# Side-chain replacements in a minibinder for Porphyromonas octanoyltransferase

A tyrosine juts from a loop of the target, Porphyromonas octanoyltransferase, and meets the second and third helices of a 66-residue minibinder. Elsewhere, the binder's second strand pairs with target strands, and its tail runs along target loops. All structures and binding outcomes here come from prediction, and none has been measured.

Target sequence: MPYATGLALQEQLFNEALPRKRELEPARHALISLTHTPVITMGKHADPHNILFSKDVLTERGVELHHTSRGGDVTYHGPGQLTVYPIIDLEDLGIGVKKYVWSLEEAVMKLLAEYGFRNTTRIEGASGVWVPGERSYDKVCAVGIYCSKYITMHGLALNVDLDTSIYNLINPCGFTDKGVTTMERLLSSSLPPMEDIEKRLIELLAQEWGISRIELATF

Starting binder, the first running best: MPEISAKDWLKSIGLTPKPGPDESVPIFPFEVDPESREERRRRLRNSSDYNPADRDGEDYDNDDLR

1. Were the binder to carry I4K, how would it fare against the running best? It is predicted to be on par. Binder Ile4, in the first strand, rests against target Ala217 and Phe219, whereas lysine finds no lasting partner. Contacts also shift around the binder's first helix, where Trp9 gains target Arg28, which may offset the loss.

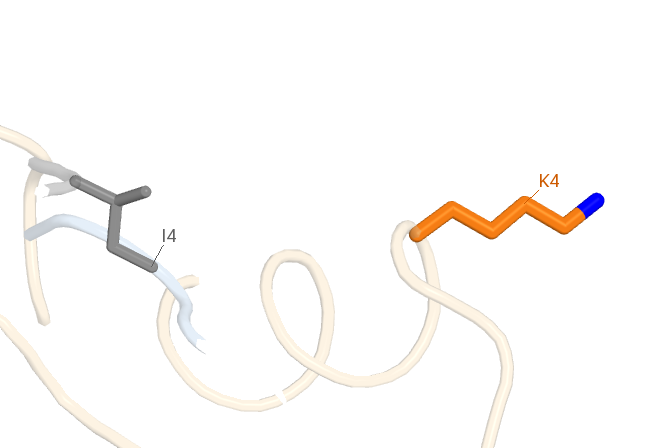
I4K, with the old binder laid onto the new pose, the old side chain gray and the new one orange; target residues, blue in close-ups, are too distant to be drawn here. In every panel, a dashed line is a polar contact in that particular model; the description keeps to bonds found in a majority of the models.

2. In the computational model, does V32N tighten or loosen the complex? Neither; it holds about as well as before. Binder Val32, in the loop after the second strand, touches target Asp92, while asparagine touches target Ile211 instead. This position does not appear to need a hydrophobic side chain.

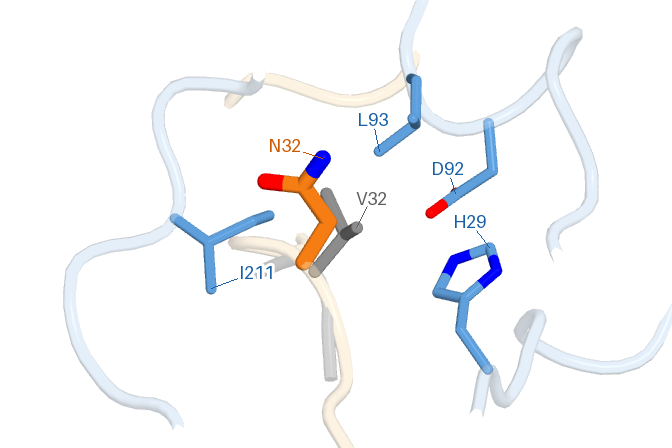
V32N with target His29, Asp92, Leu93 and Ile211.

3. Is the D61Y mutant predicted to improve on the running best? No, the two are roughly equal. Asp61, in the binder's tail, hydrogen-bonds to target His45 and touches Gly71. Tyrosine gives up that bond and spreads over target Lys44, Ser69, Arg70, Gly71 and Tyr146. Covering more surface does not by itself make a better design.

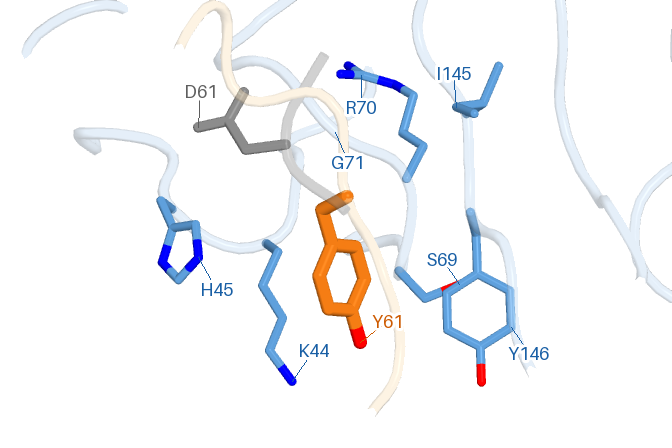
D61Y with target Lys44, His45, Ser69, Arg70, Gly71 and Tyr146.

4. A colleague expects the F30I mutant to bind more poorly than the running best; does the prediction agree? Yes, it is predicted to bind far more poorly. Binder Phe30, in the second strand, pairs its backbone with target His29 and sets its ring among target Leu31, Ile88, Leu93, Trp209, Ile211 and Ile214. With isoleucine, the binder cannot be placed reliably, so there are no new contacts to explain the loss. The starting design remains the running best.

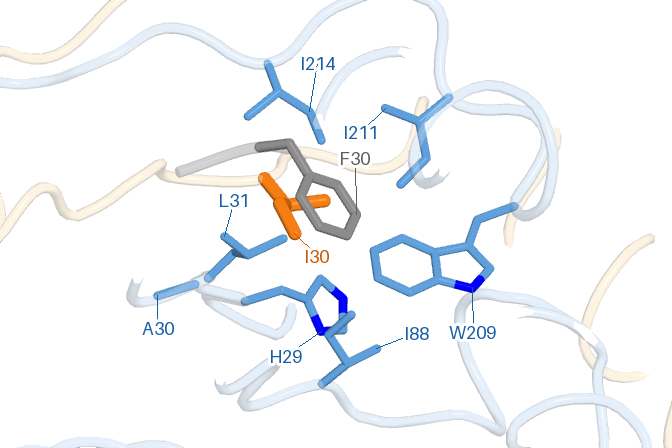
F30I with target His29, Leu31, Ile88, Trp209, Ile211 and Ile214.

5. Does P26K improve or worsen predicted binding? It improves it. Binder Pro26, in the second strand, makes a backbone hydrogen bond with target Ser33. Lysine keeps that bond, lies against target Leu216 and forms a salt bridge with target Glu198. Its hydrocarbon stem and positive tip plausibly suit this pairing of a hydrophobic and an acidic neighbour. Binder Pro2 also gains a backbone bond with target Leu216. P26K is carried forward.

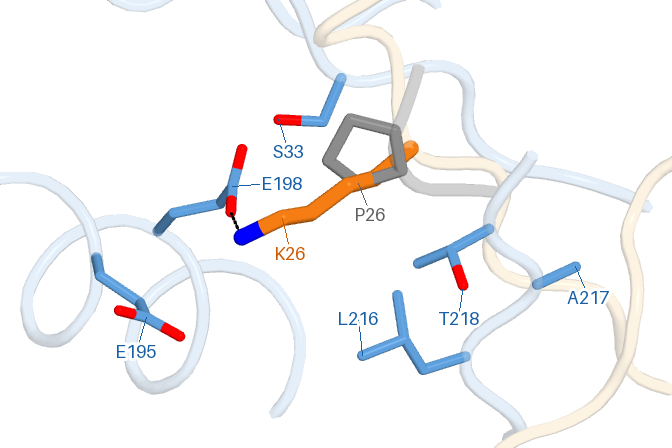
P26K with target Ser33, Glu195, Glu198 and Leu216.

6. Were the binder to carry D61Y as well, how would it fare against the new running best? Its predicted binding is much the same. Binder Asp61 now only grazes target Gly71 and Gly72, while tyrosine reaches target Lys44, Ser69, Gly71 and Tyr146. The ring may gain little from lying on this largely polar surface.

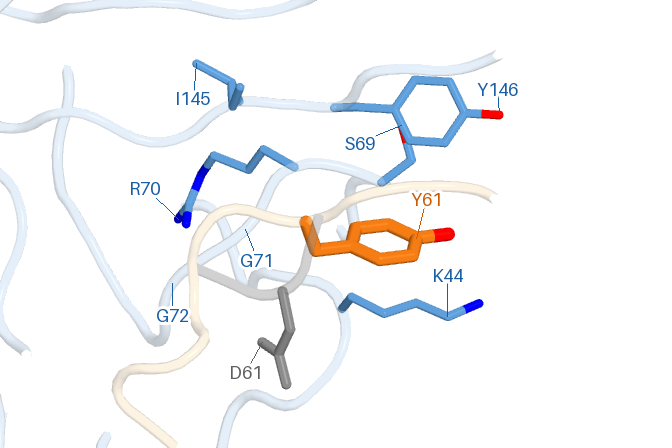
D61Y with target Lys44, Ser69, Gly71, Gly72 and Tyr146.

7. Does D63N tighten or loosen the modelled complex? Neither, to any clear degree. Asp63, in the binder's tail, brushes target His45 and Gly72, and asparagine settles against His45. Removing the charge while keeping the shape makes little difference, which suggests that this charge contributes little.

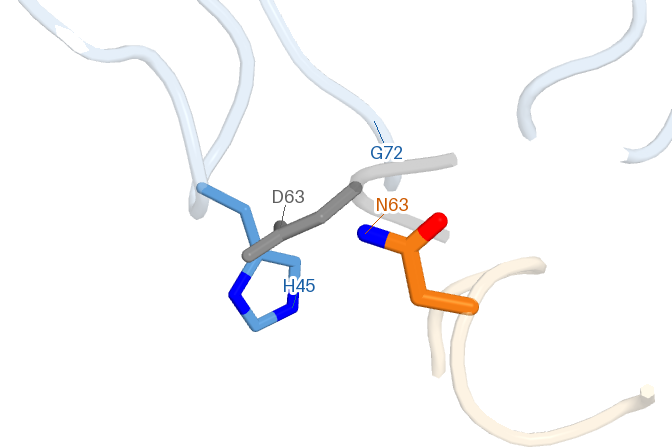
D63N with target His45 and Gly72, the old binder laid onto the new pose.

8. Is the D61H mutant predicted to be an improvement on the running best? No, it is about level. In place of the glancing contacts of binder Asp61, histidine lies against target Lys44, Arg70, Gly71 and Tyr146 and hydrogen-bonds to the backbone of target Ser69. Like tyrosine, it adds contact without an evident benefit.

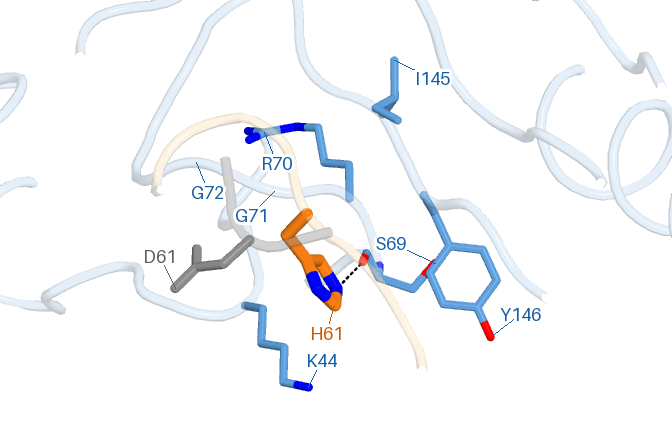
D61H with target Lys44, Ser69, Arg70, Gly71 and Tyr146.

9. A colleague expects the P21L mutant to bind more poorly than the running best; does the prediction agree? No, it is predicted to bind more strongly. Binder Pro21, in the loop before the second strand, has no stable contact with the target. Leucine reaches target Met1, Leu9 and Phe219, and probably helps by shielding this hydrophobic patch from water. The running best becomes P21L/P26K.

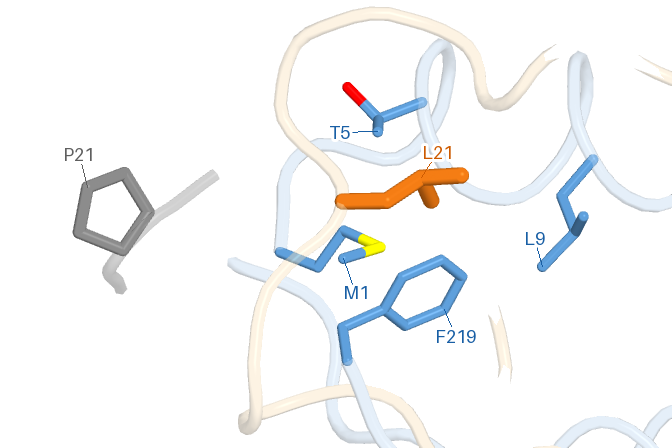
P21L with target Met1, Thr5, Leu9 and Phe219, the old binder laid onto the new pose.

10. On this running best, does D61Y improve or worsen predicted binding? Neither; it looks neutral. Binder Asp61 here hydrogen-bonds to target His45, whereas tyrosine only skims target Ile145. The ring sits differently from one mutant to another, suggesting a loosely positioned tail.

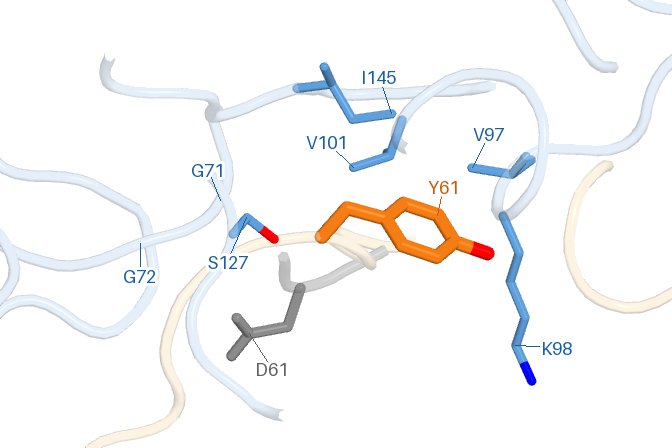
D61Y with target Gly71, Gly72, Val97, Ser127 and Ile145.

11. Were the binder to carry E3V, how would it compare with the running best? It is expected to bind about equally well. Binder Glu3, in the first strand, leans on target Leu216, and valine does the same. That contact seems indifferent to whether the side chain is charged.

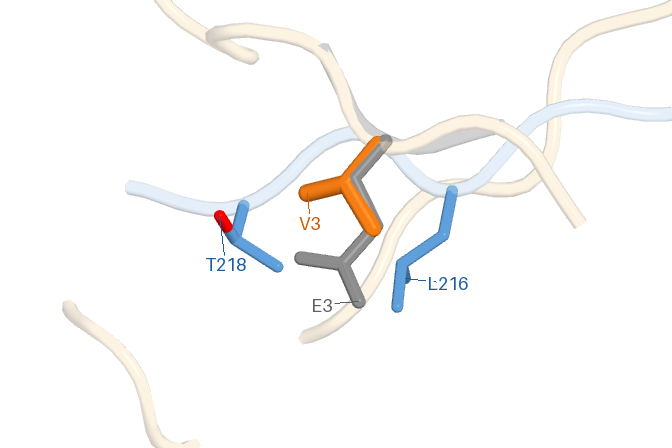
E3V with target Leu216 and Thr218.

12. In the computational model, does F30S tighten or loosen the complex? Neither; it stays about level. Serine keeps binder Phe30's backbone bond to target His29 and its contact with Ile211, but loses target Leu31, Ile88, Leu93 and Ile214. New backbone bonds, from binder Ser24 to target Thr35 and binder Glu31 to target Ser212, may compensate. Loss of the ring therefore cannot alone explain F30I. Isoleucine's branched shape may fit badly, although it was tried on an earlier design. Phe30 stays.

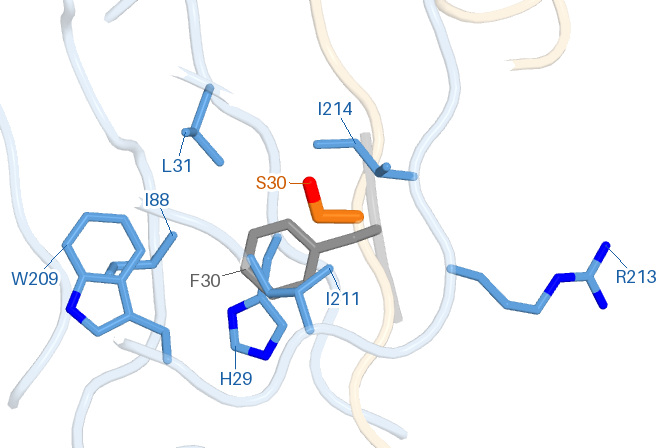
F30S with target His29, Leu31, Ile88, Ile211 and Ile214.

13. Is the D54L/D61Y mutant predicted to improve on the running best? Yes, it is an improvement. Binder Asp54, in the third helix, touches target Tyr150 and makes backbone bonds with it and Lys149. Leucine keeps the Lys149 bond and nestles among target Val97, Cys147, Ser148 and Tyr150, a partly hydrophobic site that plausibly suits it better than a carboxylate. Binder Tyr61 trades the bond to target His45 for contact with Lys44, Ser69, Arg70, Gly71 and Tyr146. D61Y alone is neutral on the same design, so D54L appears necessary, but it may depend on the tyrosine. Both replacements are carried forward.

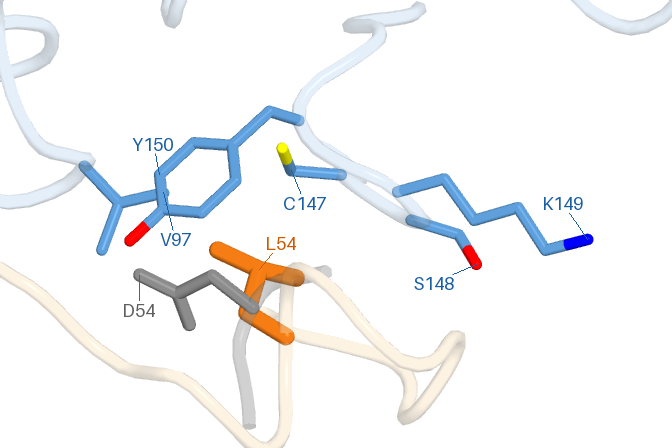
D54L with target Val97, Cys147, Ser148, Lys149 and Tyr150.

14. A colleague expects the R40L/R55A mutant to bind more poorly than the running best; does the prediction agree? No, predicted binding is comparable. Binder Arg40, in the second helix, hydrogen-bonds to the backbones of target Leu93, Trp209 and Gly210. Leucine loses these bonds but rests on target Asp92, Leu93 and Gly94. In the binder's third helix, Ala55 touches target Tyr150 as Arg55 does. New contacts, including a backbone bond from binder Val32 to target Ala27, may balance the losses. Both arginines stay.

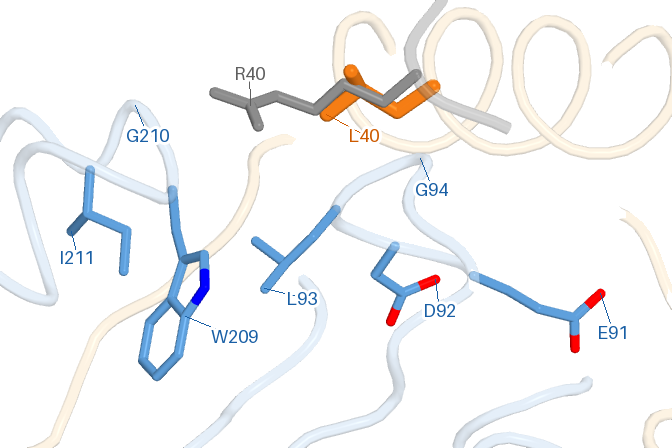
R40L with target Asp92, Leu93, Gly94, Trp209 and Gly210.

15. Does N51W/L54W improve or worsen predicted binding? It worsens it. Binder position 51, in a loop, keeps its backbone bond to target Tyr150. Binder Trp54 still touches target Val97 and Tyr150 but lacks leucine's contacts with Cys147 and Ser148. Bonds from binder Gly57 to target Ser148 and binder Asp63 to target Ser127 also disappear. The added bulk may displace the tail, though neither replacement can be blamed alone, and neither is kept.

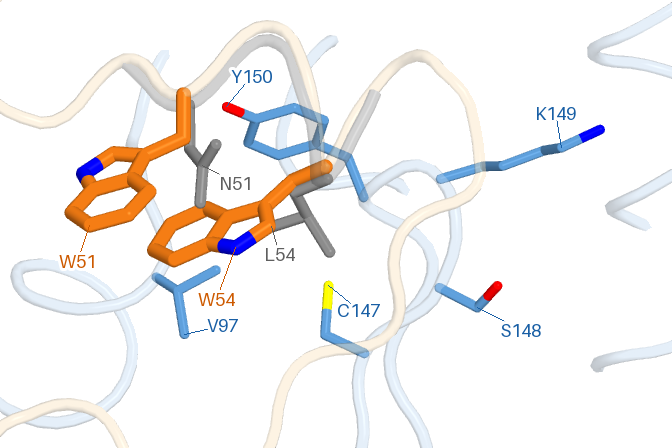
N51W/L54W with target Val97, Cys147, Ser148, Lys149 and Tyr150.

16. Does R37K tighten or loosen the modelled complex? Neither; it is essentially unchanged. Binder Arg37, in the second helix, forms a salt bridge with target Asp92, and lysine preserves it. Either positive side chain seems to serve, and the running best keeps arginine.

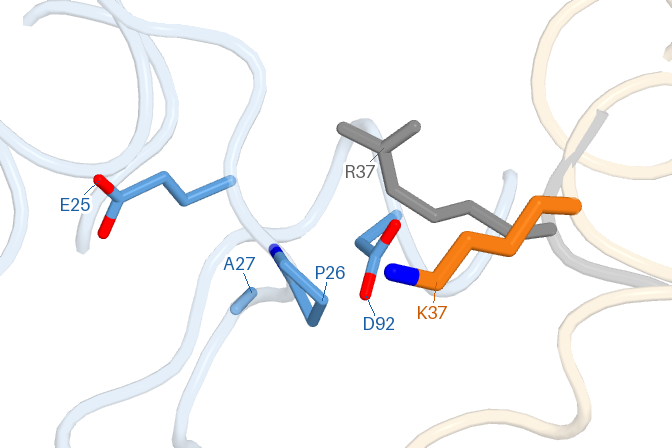
R37K with target Glu25, Pro26, Ala27 and Asp92.

The best design overall is P21L/P26K/D54L/D61Y, which is predicted to bind far better than the starting binder.

Final sequence: MPEISAKDWLKSIGLTPKPGLDESVKIFPFEVDPESREERRRRLRNSSDYNPALRDGEDYYNDDLR

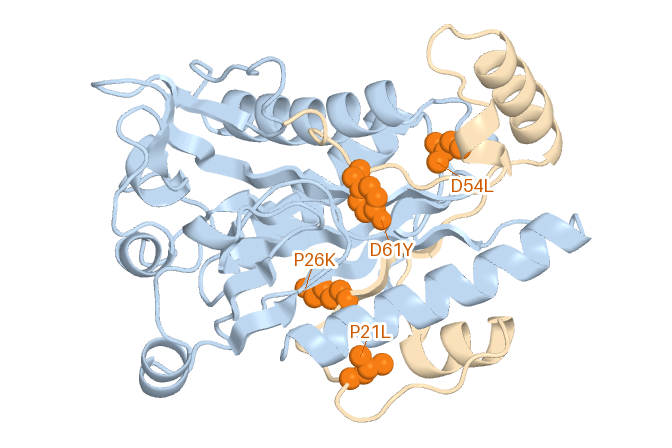
The whole final complex, with the target pale blue, the binder pale orange and the P21L/P26K/D54L/D61Y side chains as orange spheres.

What does this target want from a binder? The modelled interface rests on the binder's second strand, positions 26 to 30, whose backbone pairs with target strands while Phe28 and Phe30 lie among hydrophobic side chains. The binder's second helix adds positive residues at 37 and 41, facing the acidic patch of target Asp89, Glu91 and Asp92.

On that framework, the predictions favor a hydrophobic side chain such as leucine at binder position 21, against target Met1, Leu9 and Phe219, and a lysine at 26, within reach of target Glu198. They also favor leucine at binder position 54, between target Val97 and Tyr150, in combination with tyrosine at 61.

They are largely indifferent to the replacements tried at binder positions 3, 4, 32, 37 and 63, to R40L/R55A, and to a ring at 61 on its own. They disfavor isoleucine at 30, even though serine is tolerated there, and the pair of bulky tryptophans at 51 and 54.